Client: The target is a HigA family addiction module antidote protein from a Gammaproteobacteria bacterium.

Target sequence: MSSITTEGEQMRIHSPSHPGELLGEELEERGIALAQVARDLRVSRPTISGIVNGHKPITAEMAVRIGHYIGNGPDIWLKMQASYDLARASKQMKAELRNLPTADARA

Starting binder: MEELEMSERVVQRFKSVAETNAGDPDIMEFIFDLAYRAFERRYEYALKHGASDEELEEIVREYLDLARELFEIYEEALKELQ

Backbone model:
């Protein structure tokens, strides 16, 4: 991703945003309070709040619930979560990966 | 002034999610649509609460800048996939 490798200009500012924050924006645009979402989806308030605030992952089950609720299906939510997780893990493991062999080099 | 700060946060949120998902047209369509609806709501709120012409023009310019940047992110990702 070119934005990740931009000459250090926005690394602190452009850290990946959790996809739950987009869910939060969507709920604001629809005028739906988190308490109502929790009731409608039969999930706890801390669970939905944690997702919207970026503290909890959107699991496959939650992607199904959210995708049904919003009407855009589960795939979009799960894919965004996977992309976020991958970007975050890649950053965290960058130095360690330099010390790990690849399968081709193991020979 | 407060709307400017909130607009900047919203812009970074849209750009950040777009940058990690730009190769997926369904995700990008969702992002474009949500960004437009967020802009529309902010514009209508500002108009309803007596924003000056200059404030309204700034809200429009912020959206147009975001839309352009989202298109650039999407186009760049499509080149990498093609």
């Amino acid at each position: 991703m070119s934005s990740i490798t931009t000459e250090g200009e926005q690394m602190r500012i452009h850290s990946p945003s959790h996809p739950g924050e987009l869910l939060g924006e969507e709920l604001e645009e629809r005028g739906i309070a988190l308490a109502q979402v929790a009731r409608d989806l039969r999930v706890s308030r801390p669970t939905i709040s944690g997702i919207v605030n970026g503290h909890k992952p959107i699991t496959a089950e939650m992607a199904v619930r959210i995708g049904h609720y919003i009407g855009n299906g589960p795939d979009i939510w799960l894919k965004m979560q996977a992309s976020y997780d991958l970007a975050r893990a890649s950053k965290q493991m960058k130095a360690e990966l330099r010390n790990l062999p690849t399968a081709d080099a193991r020979a | 002034m407060e709307e400017l700060e909130m607009s900047e946060r919203v812009v970074q949120r849209f750009k950040s999610v777009a940058e990690t998902n730009a190769g997926d047209p369904d995700i990008m369509e969702f992002i474009f649509d949500l960004a437009y609806r967020a802009f529309e709501r902010r514009y209508e709120y500002a108009l309803k609460h007596g924003a000056s012409d200059e404030e309204l023009e700034e809200i429009v310019r912020e959206y147009l800048d975001l839309a352009r940047e989202l298109f650039e992110i999407y186009e760049e990702a499509l080149k990498e996939l093609q």

Consultant: All structures and binding effects here are computed, and would take experiments to confirm.

Client: Take N21I/D26L/A38H. Binder Asn21 packs on target Met80 and hydrogen-bonds to Ser83, while Asp26 and Ala38 only graze the target. Does this mutant favour or disfavour binding?

Consultant: It is predicted to disfavour binding. Ile21 packs on target Met80, Ser83 and Tyr84, Leu26 on Ile76, and His38 hydrogen-bonds to Glu29. The added packing may not repay the lost Ser83 hydrogen bond.

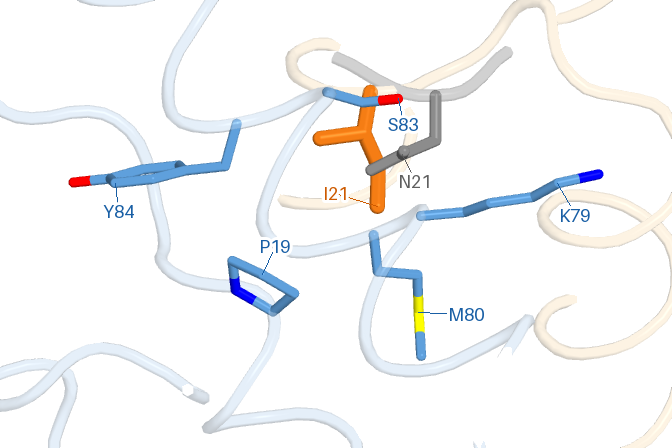
N21I beside target Met80, Ser83 and Tyr84, with the old side chain gray, the new one orange and target residues blue. Each close-up shows one of several predicted models, with close polar atoms joined by dashes; the description keeps to bonds found in a majority of the models.

Client: Binder Arg13 forms salt bridges with target Glu21 and Glu25, and Leu34 lies against Glu25, Glu26 and Glu29. True or false: R13H/L34R would cost some binding.

Consultant: True, the prediction is weaker binding. His13 hydrogen-bonds to target Ser17 and Glu21, and Arg34 pairs with the glutamates Leu34 touched. Binder Phe14, Ser16 and Val17 all lose packing, which perhaps outweighs the new charge pairs.

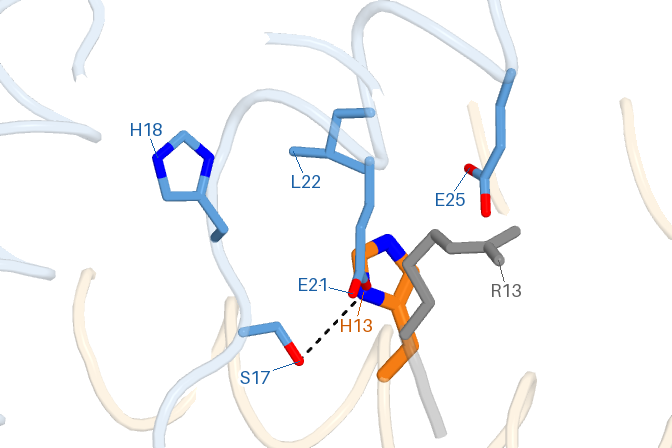
R13H near target Ser17, Glu21, Leu22 and Glu25.

Client: Binder Ile31 touches target Leu22, and Arg41 bridges to Glu28 and Glu29. Would I31L/R41K bind less well?

Consultant: No, about as well in the model, so the starting design stays. Leu31 still touches target Leu22, and Lys41 packs on Glu29 and hydrogen-bonds to its backbone. Arginine's salt bridges seem dispensable here.

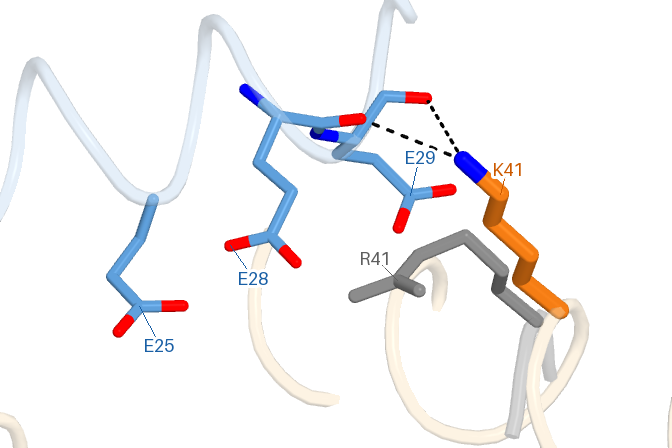
R41K near target Glu28 and Glu29.

Client: What does S16N/E19Y/R37K do to binding? Binder Ser16 hydrogen-bonds to target Ser15 and Ser17, Glu19 brushes His14, and Arg37 pairs with Glu26.

Consultant: It lowers predicted binding. Asn16 misses the backbone of target Ser17, though Tyr19 gains packing on His14. Lys37 keeps the Glu26 bridge but sits close to target Arg30, so repulsion may contribute.

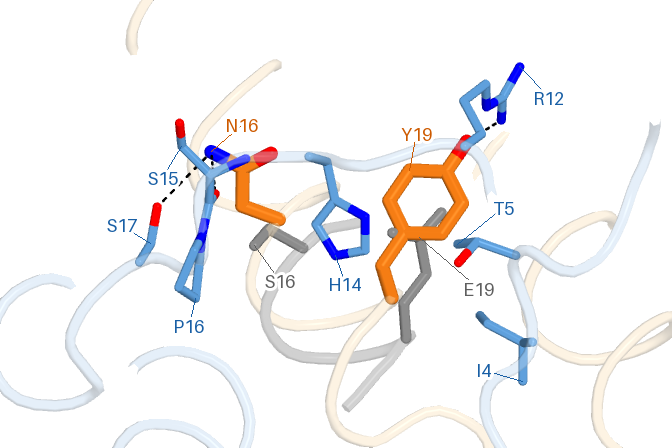
S16N and E19Y along target His14, Ser15, Pro16 and Ser17.

Client: Binder Asn21 bonds to target Ser83, while Leu34 and Arg41 meet the acidic patch around Glu29. True or false: N21S/L34Y/R41E would sacrifice binding.

Consultant: True, and the predicted loss is large. No reliable binding arrangement emerges, so new contacts can't be read. Placing Glu41 opposite target glutamates is one plausible cause.

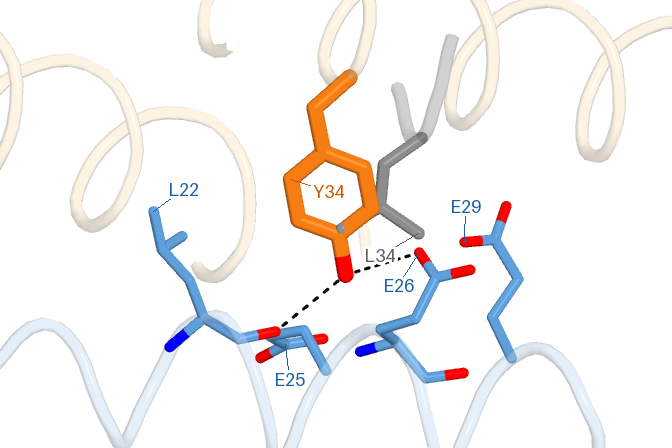
L34Y with target Leu22, Glu25, Glu26 and Glu29.

Client: Binder Asp24 pairs with target Lys79, Arg37 with Glu26, and Arg41 with Glu28 and Glu29. Would D24G/R37K/R41F bind less well?

Consultant: Yes, far less well by prediction, and the model cannot place it with confidence. Removing the charges at binder positions 24 and 41 may weaken the electrostatic match at both ends of the second helix's contact.

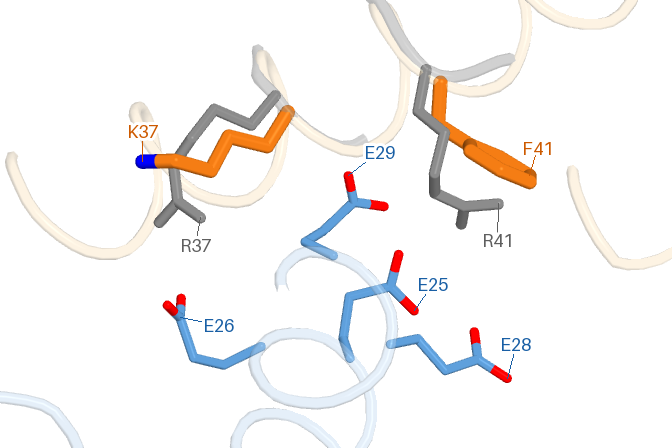
R41F and R37K laid onto the earlier design's pose, near target Glu26, Glu28 and Glu29.

Client: Comment on L34W/A38S. Binder Leu34 rests on target Glu25, Glu26 and Glu29, and Ala38 hardly reaches them.

Consultant: It strongly disfavours binding in the model. Both new residues hydrogen-bond to target Glu29, and Trp34 reaches Leu22. However, binder Phe30 loses Leu22 and Asn21 loses Met80, suggesting that the bulky ring disturbs hydrophobic packing.

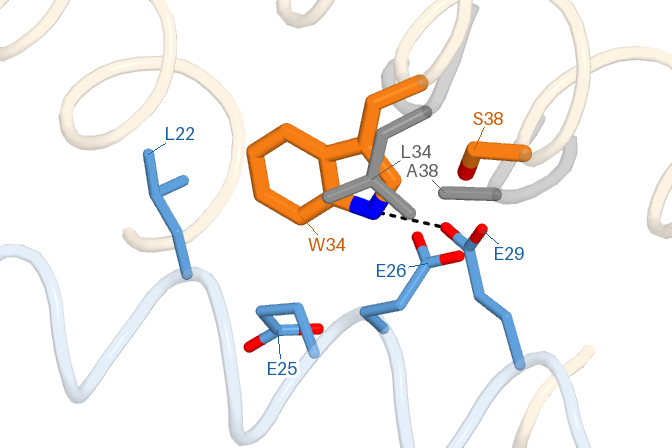
L34W and A38S near target Leu22, Glu26 and Glu29.

Client: Binder Arg13 bridges to target Glu21 and Glu25, Ile27 packs on Ile76, Lys79 and Met80, and Phe30 on Leu22, Ile76, Trp77 and Met80. True or false: R13H/I27K/F30L would cost binding.

Consultant: True, a large computed loss, with the binder in a different pose. His13 now meets target Glu29, and Lys27 reaches Leu22, Met80 and the Ser17 backbone. Leu30 keeps phenylalanine's partners, so I suspect the charge introduced on this hydrophobic surface.

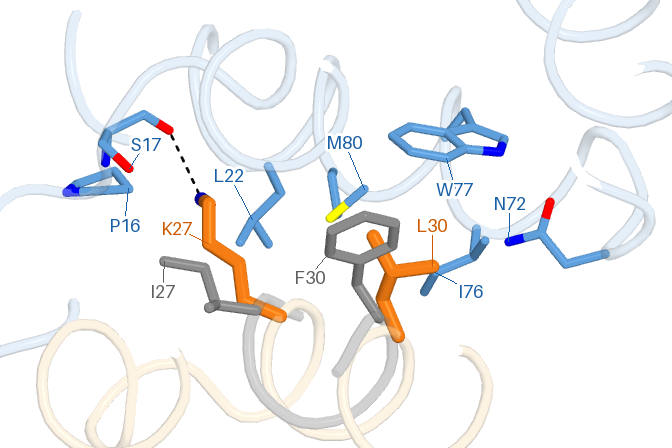
F30L and I27K near target Ser17, Leu22, Ile76 and Met80, with the old binder laid onto the mutant's pose.

Client: Would E19K/L34V bind less well? Binder Glu19 skims target His14, and Leu34 covers Glu25, Glu26 and Glu29.

Consultant: Yes, weaker binding is expected. Lys19 remains peripheral, and Val34 packs only on target Leu22, perhaps being too short to span the glutamates. Binder Arg13 also loses its bridge to Glu21.

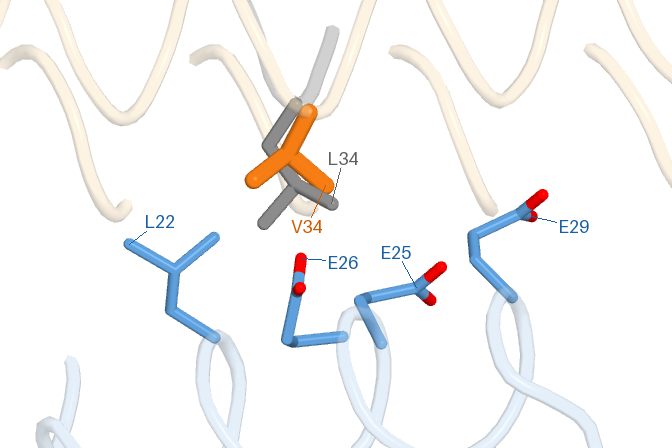
L34V with target Leu22, Glu25, Glu26 and Glu29.

Client: Binder Thr20 only grazes target Pro16, Ser83 and Ala87, while Phe30 sits among Leu22, Ile76, Trp77 and Met80. Does T20I/F30Y favour or disfavour binding?

Consultant: It is predicted to favour binding, and becomes the best design so far. Ile20 packs on target Ser17, Ser83 and Tyr84. Tyr30 retains most of the ring's contacts and hydrogen-bonds to Glu26. Either gain could offset binder Ser16's lost bonds to Ser17.

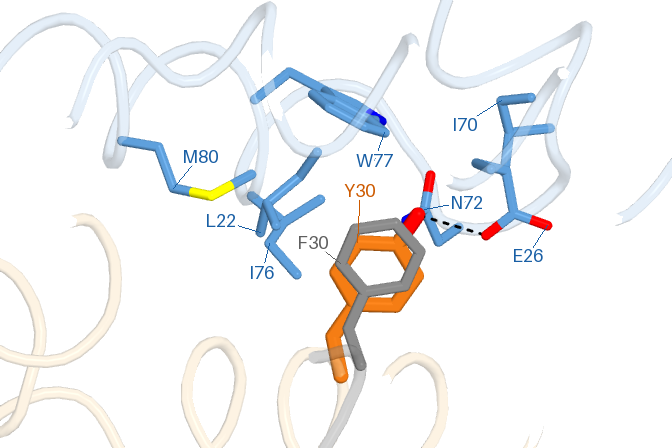
F30Y among target Leu22, Glu26, Ile76 and Trp77.

Client: In that design, binder Arg9 has no steady contact, and Arg37 pairs with target Glu26 near Arg30. True or false: adding R9A/R37M would cost binding.

Consultant: True, modelled binding falls. Ala9 makes no lasting contact, and Met37 packs on target Glu29 without a salt bridge. Positive charge probably helps against this acidic surface, even with Arg30 nearby.

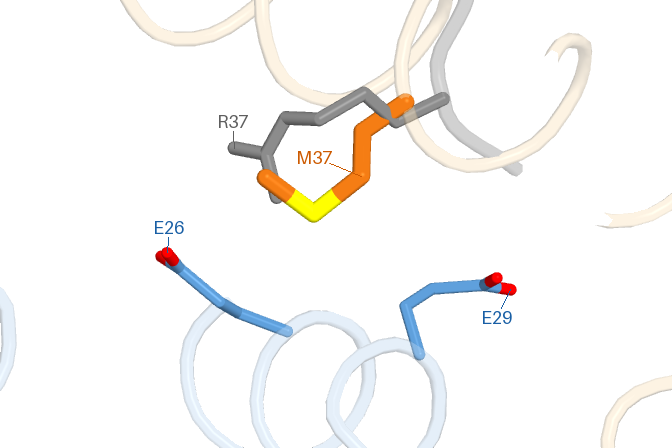
R37M near target Glu26 and Glu29.

Client: Binder Arg13 still bridges to target Glu21 and Glu25, and Ala38 barely reaches Glu25 and Glu29. Would R13I/A38L bind less well than the best design so far?

Consultant: No, it is predicted to bind better, and both replacements carry forward. Ile13 packs on target Glu21 and Leu22, and Leu38 on Glu29. The pose shifts, with binder Arg9 now pairing with Glu21 and Arg37 with Glu29. The design seems to gain packing while other residues supply charge pairs.

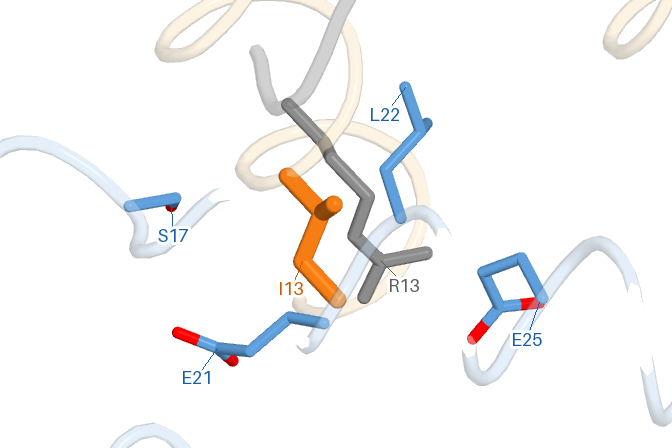
R13I near target Glu21, Leu22 and Glu25.

Client: Binder Leu34 now touches target Leu22, Glu25, Glu26 and Glu29, and Leu38 touches Glu29. How does L34Y/L38A affect binding?

Consultant: It sharply reduces predicted binding. Tyr34 keeps those partners and adds hydrogen bonds to the target backbone, but Ala38 scarcely reaches Glu29 and binder Arg37 loses it. Poorer coverage of that glutamate may matter more than the new bonds.

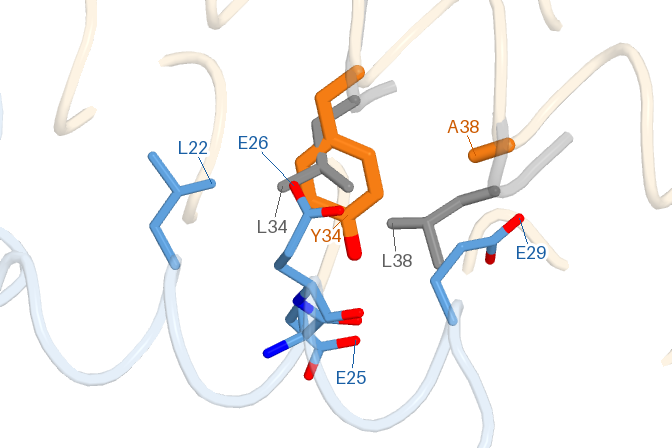
L34Y and L38A beside target Glu25, Glu26 and Glu29.

Client: Binder Ile20 packs on target Pro16, Ser83, Tyr84 and Ala87, Asp26 brushes Ile76, and Arg41 holds Glu29. True or false: I20M/D26E/R41K would give up binding.

Consultant: False, it gains binding in the prediction and is the new best design so far. Met20 and Lys41 keep their predecessors' partners, while the longer Glu26 forms a salt bridge with target Lys79. That bridge is a likely contributor, though no mutant isolates it.

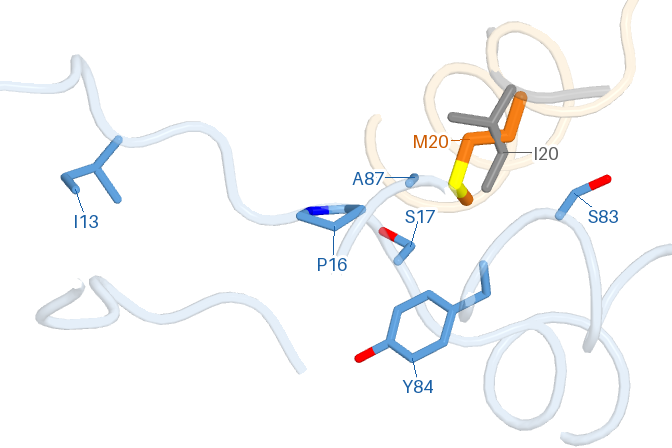
I20M among target Pro16, Ser83, Tyr84 and Ala87.

Client: Binder Glu3 has no steady contact, Arg9 pairs with target Glu21, and Leu34 spans Leu22 and the neighbouring glutamates. Would E3R/R9Q/L34F bind less well?

Consultant: Yes, according to the model. Neither Arg3 nor Gln9 holds onto the target, and Phe34 merely keeps leucine's partners. The missing bridge to target Glu21 may be responsible, along with binder Arg37's lost packing on Glu29.

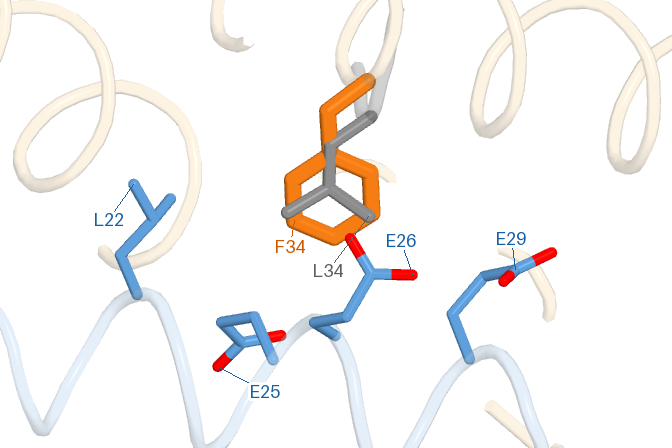
L34F with target Leu22, Glu25, Glu26 and Glu29.

Client: Comment on E3S/F14L/Y30I. Binder Glu3 is free, Phe14 packs on target Leu22, and Tyr30 contacts Leu22, Ile76 and Trp77 while bonding to Glu26.

Consultant: It disfavours binding in the prediction. Ser3 stays free, Leu14 hardly touches target Leu22, and Ile30 packs only on Asn72 and Ile76. The binder's Glu26 also loses target Lys79. The smaller side chains probably leave the hydrophobic patch underfilled.

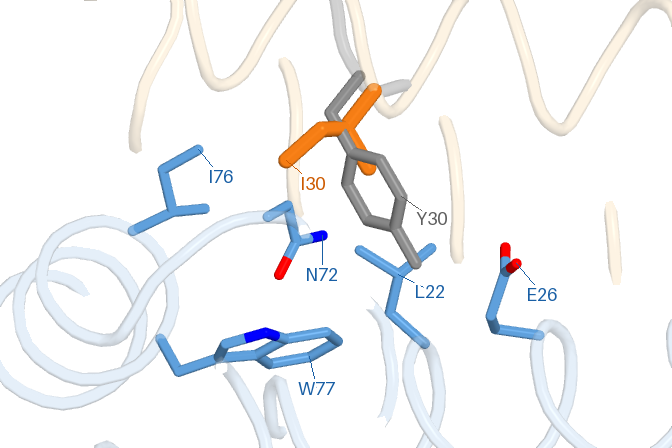
Y30I near target Leu22, Glu26, Asn72, Ile76 and Trp77.

Client: Which design is best overall?

Consultant: The one carrying R13I/T20M/D26E/F30Y/A38L/R41K. Its interface is confidently modelled, and it is predicted to bind far better than the starting design.

Final binder: MEELEMSERVVQIFKSVAEMNAGDPEIMEYIFDLAYRLFEKRYEYALKHGASDEELEEIVREYLDLARELFEIYEEALKELQ

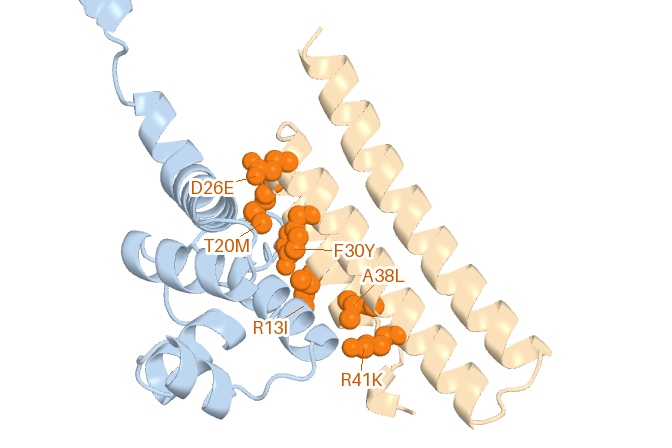
The final complex, with the target pale blue, the binder pale orange and side chains that differ from the start as orange spheres.

Client: What does this target want from a binder?

Consultant: The predictions favour hydrophobic cover over target Leu22, Ile76, Trp77 and Met80, supplied by binder Ile13, Phe14, Val17, Ile27 and Tyr30, whose hydroxyl also reaches target Glu26. They favour isoleucine or methionine at binder position 20, against target Ser83 and Tyr84, with Asn21 beside it bonding to Ser83.

Around that core, charges should be complementary: binder Asp24 and Glu26 face target Lys79, Arg9 faces Glu21, and Arg37 faces Glu26 and Glu29. Binder position 41 suits lysine or arginine, while leucines at 34 and 38 pack along the acidic patch.

The predictions argue against charge at binder position 27, smaller side chains at 14 and 30, removing the positive charges at 9, 37 or 41, and replacing Leu34, since every mutant that did so fared worse. Because replacements always came in groups, these preferences for individual positions remain inferences.